Minibinder mutations against a Novosphingobium diguanylate cyclase

Target, diguanylate cyclase from Novosphingobium (possibly a single domain): MLRKGEDQKAVSYFDRVIAAADSWLAGDSRPRRCIDANVSSTPAAGHAPIDDALCDAHFGRGYALIDMGRGDLAEADLRAATRMAPENAHFANEYAELFKSRREWQAALVEFERAWEMADKTMGGPDADLAARALRGMGYAKEKLGKLDDAHALISRSLEFEPDSEAGKVQLAHVERMRTIGS

Starting binder: RRRSFRSRFLFFFAGDDDDGEDEAEIFELLLKLISLYMQARRVDEEESEDDDEEEKKLRKKIRKKIKKKFRKYSKKLEKVEERKKKKKKKS

Backbone model:
Amino acid sequence: MLRKGEDQKAVSYFDRVIAAADSWLAGDSRPRRCIDANVSSTPAAGHAPIDDALCDAHFGRGYALIDMGRGDLAEADLRAATRMAPENAHFANEYAELFKSRREWQAALVEFERAWEMADKTMGGPDADLAARALRGMGYAKEKLGKLDDAHALISRSLEFEPDSEAGKVQLAHVERMRTIGS
Amino acid sequence: RRRSFRSRFLFFFAGDDDDGEDEAEIFELLLKLISLYMQARRVDEEESEDDDEEEKKLRKKIRKKIKKKFRKYSKKLEKVEERKKKKKKKS
Repeated sequence: MLRKGEDQKAVSYFDRVIAAADSWLAGDSRPRRCIDANVSSTPAAGHAPIDDALCDAHFGRGYALIDMGRGDLAEADLRAATRMAPENAHFANEYAELFKSRREWQAALVEFERAWEMADKTMGGPDADLAARALRGMGYAKEKLGKLDDAHALISRSLEFEPDSEAGKVQLAHVERMRTIGS
Repeated sequence: RRRSFRSRFLFFFAGDDDDGEDEAEIFELLLKLISLYMQARRVDEEESEDDDEEEKKLRKKIRKKIKKKFRKYSKKLEKVEERKKKKKKKS
């Protein structure tokens, strides 16, 4: 993690990329869609295509704001990134983490569920870590909401994607203890 | 004739004046700084209390390399901005 002075500098860099994108898209009222910078593809109709650096800038600014204790300001940036890159499970997981950090368990659950839906669920595939992370996040939220059986199922499933995850194993053991105590 | 979105985006900000090359360099550096910040975020996400000592050591080395590059490019960005400023005052 970068330190305090570097976070402030990073925010200024993100601001400048966002401002540049606003200038590039001036007069275009269509919903924005981040496009892979390395592909010369035609964008989907009805969206204003923009370099995926814009989504990275919004996500980065939101995260830097969280690091600086301004999570109240970060939500809009993280939401913007997830809306402009709606198939990016990484951004969806990070957006969900904001609600989890604020102990907003139901909101976190909804957003982790969305991250799960976005992730490619191929075992051993490129998104296996993102899929497992979403399931663990859903499990954590379910545990905090008192739904221990649901939590156990979700965390158990996460280990199908990442069998060697110590975080998953520890979390599963914790929920198993809670189920025993609560019975 | 068809250029990537990244290439078209950078060309938009290069401008037609004498410091167009400086503007393009500035935006390339901004993109690199954003990429390094995102890499640092990923390393922090992957960190776990469960990591063994070798994994902790590896992540520390990676984090240190990313920080070094981030500072290097931040410094280079400041130099390009200073150069651009001097050109503007002479105009």

All structures and binding outcomes here were predicted, and none was measured.

Round 1. In the model, Phe5Tyr + Asp22Phe + Ile34Val + Lys67Arg left binding about equal to that of the baseline, the best design so far and initially the starting binder. Tyr5 lay against target Ile35 and Pro49, as phenylalanine had. The shorter Val34 kept target Phe14 and Asp56 but no longer reached Val17 or Ala57. Position 22 stayed off the interface, and Arg67 only grazed it.

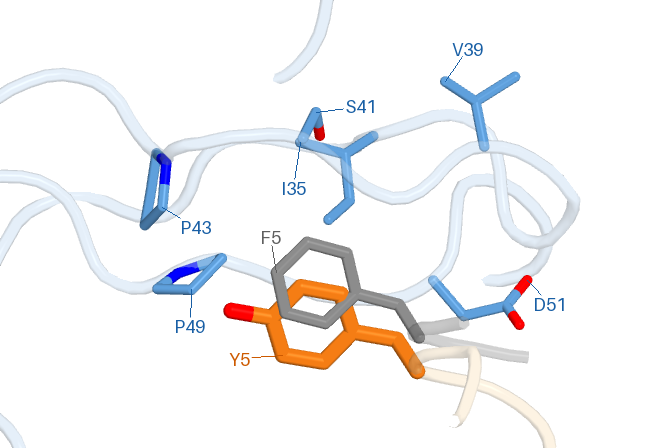
Phe5Tyr near target Ile35 and Pro49, with the old side chain gray, the new one orange and target residues blue. These views use one predicted model apiece and draw its polar contacts as dashes; only those that persist from model to model count as bonds in the text.

Round 2. Following Phe5Tyr + Arg8Tyr + Asp44Gly, the binder was expected to bind about as tightly as the baseline. Tyr5 again kept its partners, and Tyr8 packed against target Trp24, which arginine had only brushed. Gly44 gave up a hydrogen bond to the backbone of target Met1, so that bond was either dispensable or compensated.

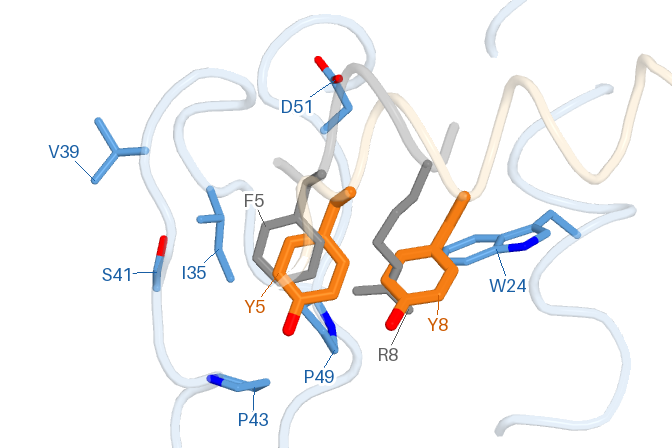
Phe5Tyr + Arg8Tyr near target Trp24, Ile35 and Pro49.

Round 3. Carrying Phe12Gln + Phe13Val + Leu30Gln, the binder was severely impaired in predicted binding and could not be placed reliably on the target. The two phenylalanines had covered target Ala20, Ser23 and Trp24, while Leu30 had rested on Tyr13, Arg16 and Val17. Smaller or polar replacements probably removed too much hydrophobic surface at once.

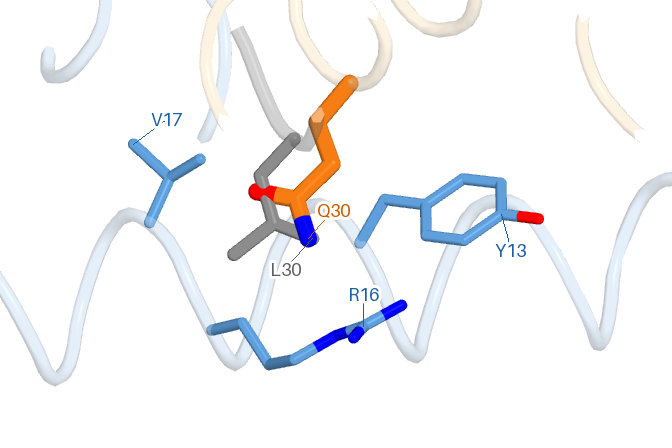
Leu30Gln beside target Tyr13, Arg16 and Val17.

Round 4. By computation, Phe5Tyr + Phe9Ile + Arg41Trp + Asp50Val appeared neutral. Ile9 retained only target Asp51 from the phenylalanine's broad footprint. Trp41 traded a salt bridge with target Glu94 for packing on Phe59, Tyr63 and Glu94. Like-charge pairings with target Arg133 and Glu166 disappeared at binder positions 41 and 50, perhaps offsetting the losses.

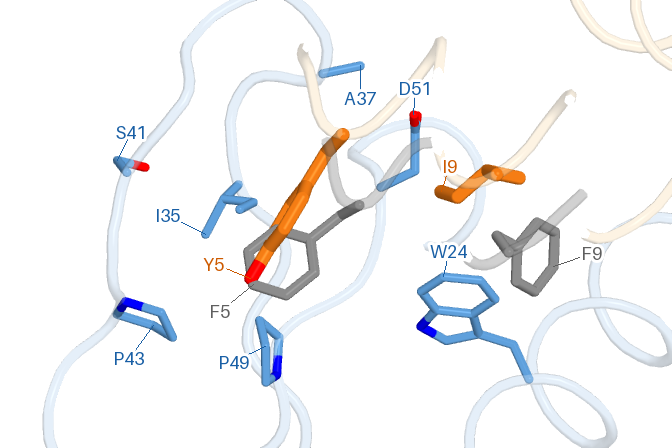
Phe5Tyr + Phe9Ile near target Trp24, Ile35, Pro49 and Asp51.

Round 5. The model indicated that Ile34Val + Asp52Ser + Arg71Lys + Lys79Glu left the interface about as strong as before. Val34 again held only target Phe14 and Asp56, and Lys71 lost arginine's salt bridge to target Glu6. Positions 52 and 79 made no lasting contact. Neither the extra methyl group nor that bridge seemed essential.

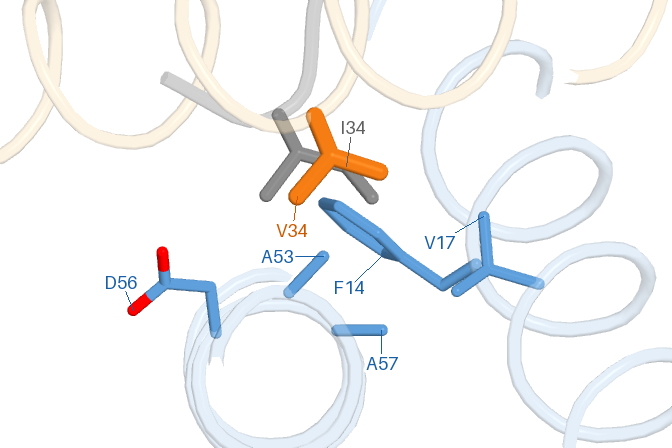
Ile34Val among target Phe14, Val17, Asp56 and Ala57.

Round 6. After Phe9Leu + Ile26Phe + Arg42Phe + Asp44Thr, the binder was predicted to bind far less tightly, with no dependable bound arrangement. Phe9 had filled the target site around Trp24, Arg42 had paired with target Asp129, and Asp44 had bonded to target Met1. Ile26 had been peripheral. No single mutation could be blamed.

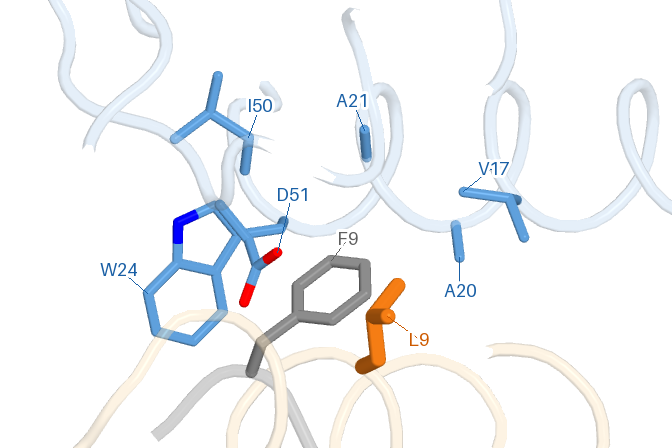
Phe9Leu, laid onto the baseline's pose, near target Ala20, Ala21 and Trp24.

Round 7. With Phe9Leu + Arg41Gln + Phe70Trp + Ser74Ala, the binder was improved in predicted binding and became the baseline. Gln41 packed against target Phe59 and Tyr63 and hydrogen-bonded to His90. It gave up the Glu94 salt bridge but also escaped likely repulsion from Arg133. Trp70 spanned target Ala10 and Tyr13, while Ala74 lost serine's hydrogen bond to Tyr13. Leu9 touched only target Trp24, and its presence here suggested that it alone had not caused the collapse in round 6.

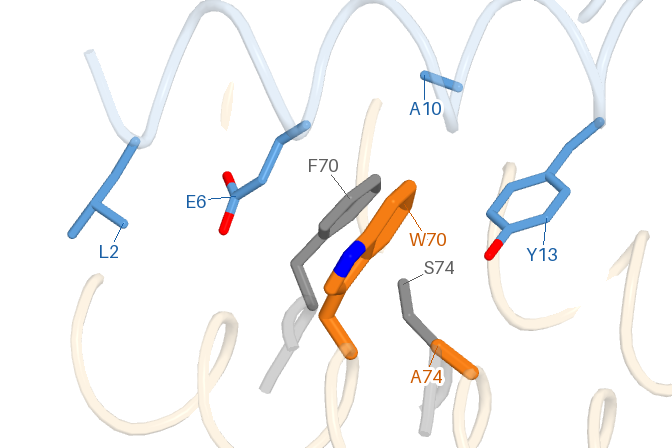
Phe70Trp + Ser74Ala beside target Leu2, Glu6, Ala10 and Tyr13.

Round 8. In the calculations, Leu33Gln + Arg42Trp + Asp44Lys appeared to compromise binding. Trp42 gained packing on target His90, and Lys44 formed a salt bridge with target Asp67, so the contacts did not readily explain the decline. Gln33 still met target Tyr13, though an amide may have suited that ring less well than leucine did.

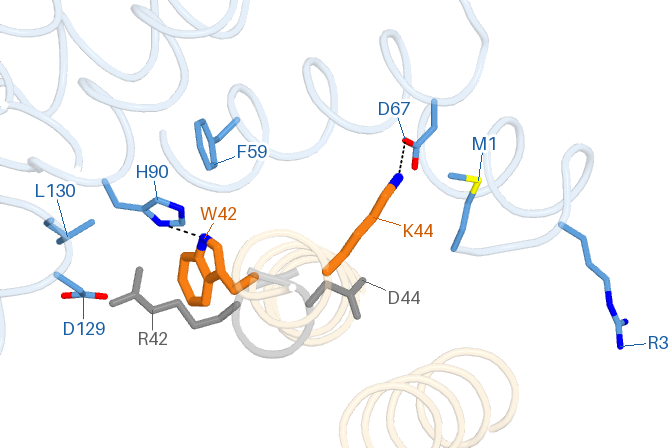
Arg42Trp + Asp44Lys near target Asp67, His90 and Asp129.

Round 9. According to the model, Arg8Asp + Met38Phe + Ala74Pro left the strength of the interface essentially intact. Asp8 leaned on target Trp24, and Phe38 added target Gly60 to methionine's contacts with Asp56 and Phe59. Pro74, like alanine, scarcely reached target Tyr13, while binder Leu77 slipped off that ring. The baseline stood.

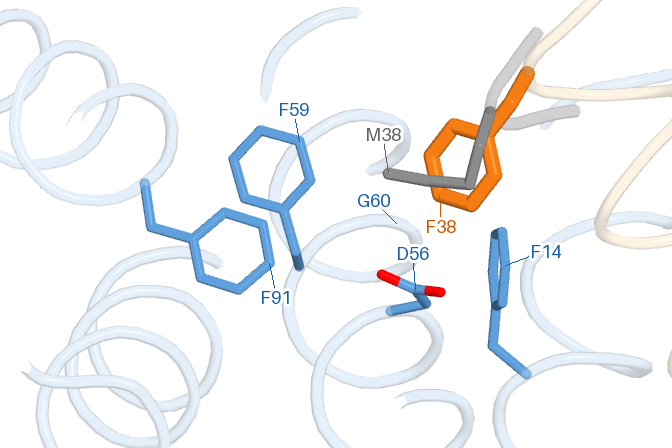
Met38Phe beside target Asp56, Phe59 and Gly60.

Round 10. Following Phe5Pro + Arg8Gln + Glu45Thr, the binder was expected to bind more tightly, and these mutations were carried into the baseline. Pro5 kept target Trp24, Ile50 and Asp51 and added Ile35, while Gln8 settled against Trp24. Thr45 stayed on target His90, losing a hydrogen bond but removing a negative charge near Glu94. Closer packing and reduced repulsion could both have contributed.

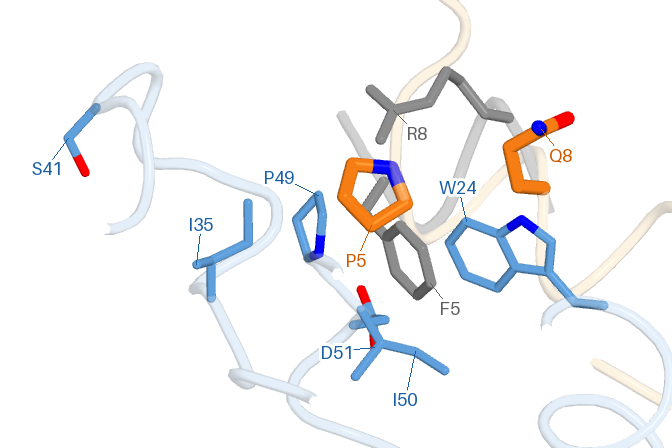
Phe5Pro + Arg8Gln near target Trp24, Ile35, Ile50 and Asp51.

Round 11. Carrying Gln41Met + Asp44Val + Trp70Ile + Glu81Phe, the binder was impaired in predicted binding and shifted on the target. Met41 could not reproduce glutamine's hydrogen bonds to target His90 and Glu94, and Val44 left Met1. Ile70 kept only target Leu2, where tryptophan had also covered Ala10 and Tyr13 and bonded to Glu6. Phe81 exchanged a salt bridge with target Arg16 for contact with Tyr13. Hydrophobicity apparently did not replace these specific polar pairings.

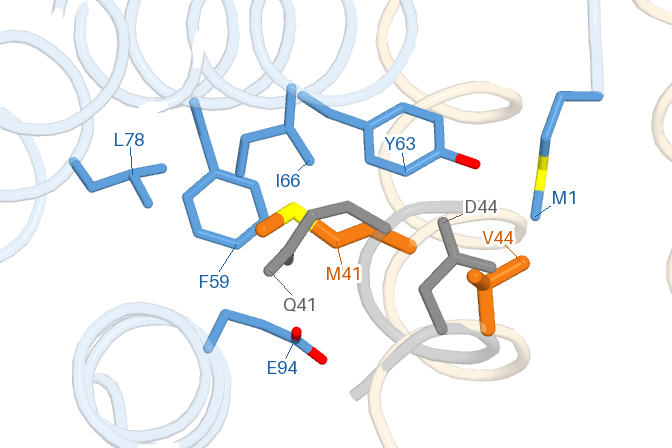
Gln41Met + Asp44Val near target Met1, Phe59, Tyr63 and Glu94, with the old binder laid onto the new pose.

Round 12. By computation, Leu33Val + Tyr37Phe + Arg42Glu appeared to compromise binding severely, and the binder moved. Lacking the hydroxyl, Phe37 lost the hydrogen bond to target Asp7, along with packing on Gly60, Tyr63 and Ala64. Val33 fell away from target Tyr13, and Glu42 from His90. The hydroxyl may have held the ring in place, although it was never tested alone.

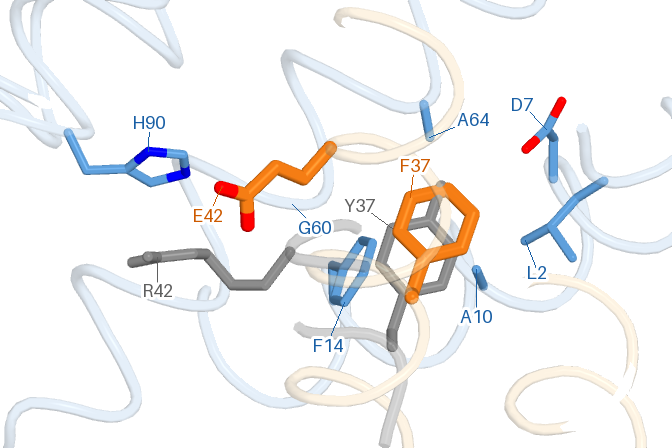
Tyr37Phe + Arg42Glu near target Asp7, Phe14, Ala64 and His90.

Round 13. In the model, Arg6Ala + Phe12Tyr + Gln41Lys greatly weakened the interface and displaced the binder. Ala6 forfeited the salt bridge to target Asp51, and neighbouring Pro5 lost most of its packing. Tyr12 kept target Trp24 but not Ser23. Lys41 paired with target Asp67 and abandoned His90 and Glu94. Two separate anchoring regions thus seemed to loosen together.

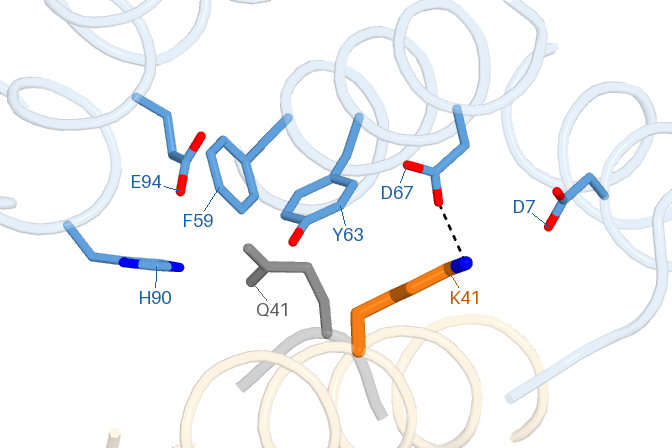
Gln41Lys near target Tyr63, Asp67, His90 and Glu94.

Round 14. After Leu9Val + Arg42His + Thr45Asp, the binder was predicted to bind much less tightly. Leu9 in this baseline reached target Ala20, Ala21 and Trp24, but valine reached only Trp24. His42 lost contact with target His90. Asp45 hydrogen-bonded to that histidine but put a carboxylate back near Glu94, consistent with the repulsion proposed in round 10.

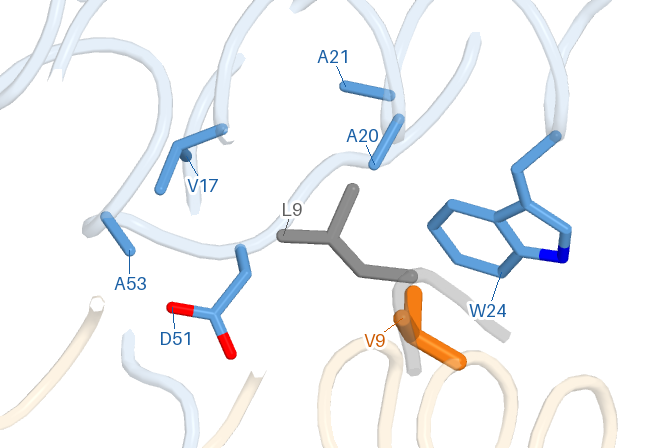
Leu9Val beside target Ala20, Ala21 and Trp24.

Round 15. With Leu9Phe + Leu33Asn + Lys67Ile + Glu81Pro, the binder was impaired in predicted binding. Phe9 gained target Val17 and Ile50, and Ile67 gained Leu2. However, Asn33 set a polar group against target Tyr13, Pro81 lost the Arg16 salt bridge, and binder Tyr37 released target Asp7. Proline may also have strained the third helix.

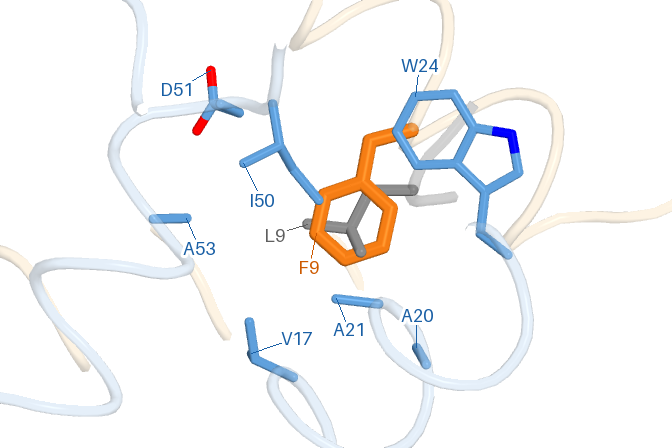
Leu9Phe among target Val17, Ala20, Ala21, Trp24 and Ile50.

Round 16. In the calculations, Phe12Glu + Leu33Val + Trp70Phe appeared to compromise binding heavily. Phe70 lacked the indole nitrogen that had bonded to target Glu6, and no longer covered Ala10 or Tyr13. Val33 still touched Tyr13. Glu12 gained a hydrogen bond to target Ser23, but placing a charge against Ala20 and Trp24 probably carried a desolvation cost.

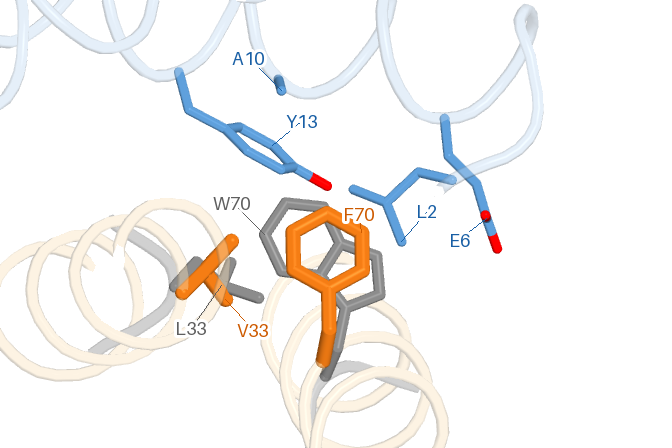
Trp70Phe + Leu33Val beside target Leu2, Glu6, Ala10 and Tyr13.

Round 17. The model indicated that Leu9Met + Phe13Tyr + Met38Phe weakened the interface. Met9 lost target Ala20 and Ala21, and the new tyrosine left target Arg16 and barely met Ala20. Phe38 exchanged target Phe91 for Gly60. Because Met38Phe had been tolerated in round 9, the first-helix mutations were the likelier cause.

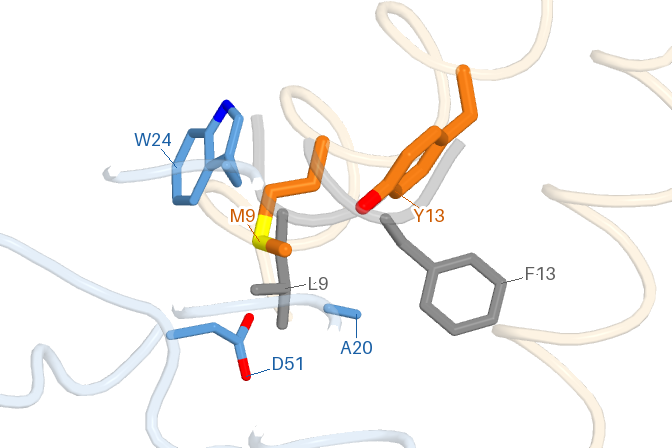
Leu9Met + Phe13Tyr near target Ala20 and Trp24, with the old binder laid onto the new pose.

The best design came from round 10 and carried Phe5Pro + Arg8Gln + Phe9Leu + Arg41Gln + Glu45Thr + Phe70Trp + Ser74Ala. Its interface was modelled with confidence, and its predicted binding was far better than the starting binder's.

Final binder: RRRSPRSQLLFFFAGDDDDGEDEAEIFELLLKLISLYMQAQRVDTEESEDDDEEEKKLRKKIRKKIKKKWRKYAKKLEKVEERKKKKKKKS

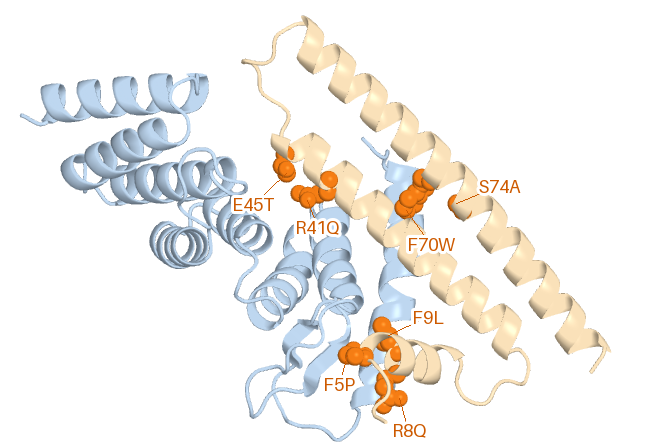
The final complex, with the target pale blue, the binder pale orange and side chains differing from the start as orange spheres.

Since mutations always came in groups, preferences at single positions remained inferences. On the binder's first helix, the predictions favored nonpolar cover for the target surface from Ala20 to Trp24, supplied by Pro5, Leu9, Phe12 and Phe13, with Arg6 paired to target Asp51. Around target Tyr13 they favored Leu30, Leu33 and the broad, hydrogen-bonding ring of Trp70, with Glu81 facing target Arg16. At the centre they favored Tyr37 bonded to target Asp7, supported by hydrophobic residues at 34 and 38. Near target His90 and Glu94 they favored neutral polar Gln41 and Thr45, alongside Arg42.

Every variant that replaced Phe12, Phe13, Leu33 or Arg42 was predicted to bind less well. The predictions also argued against shrinking Trp70, removing the Tyr37 hydroxyl, or putting lysine at 41 or an acid at 45.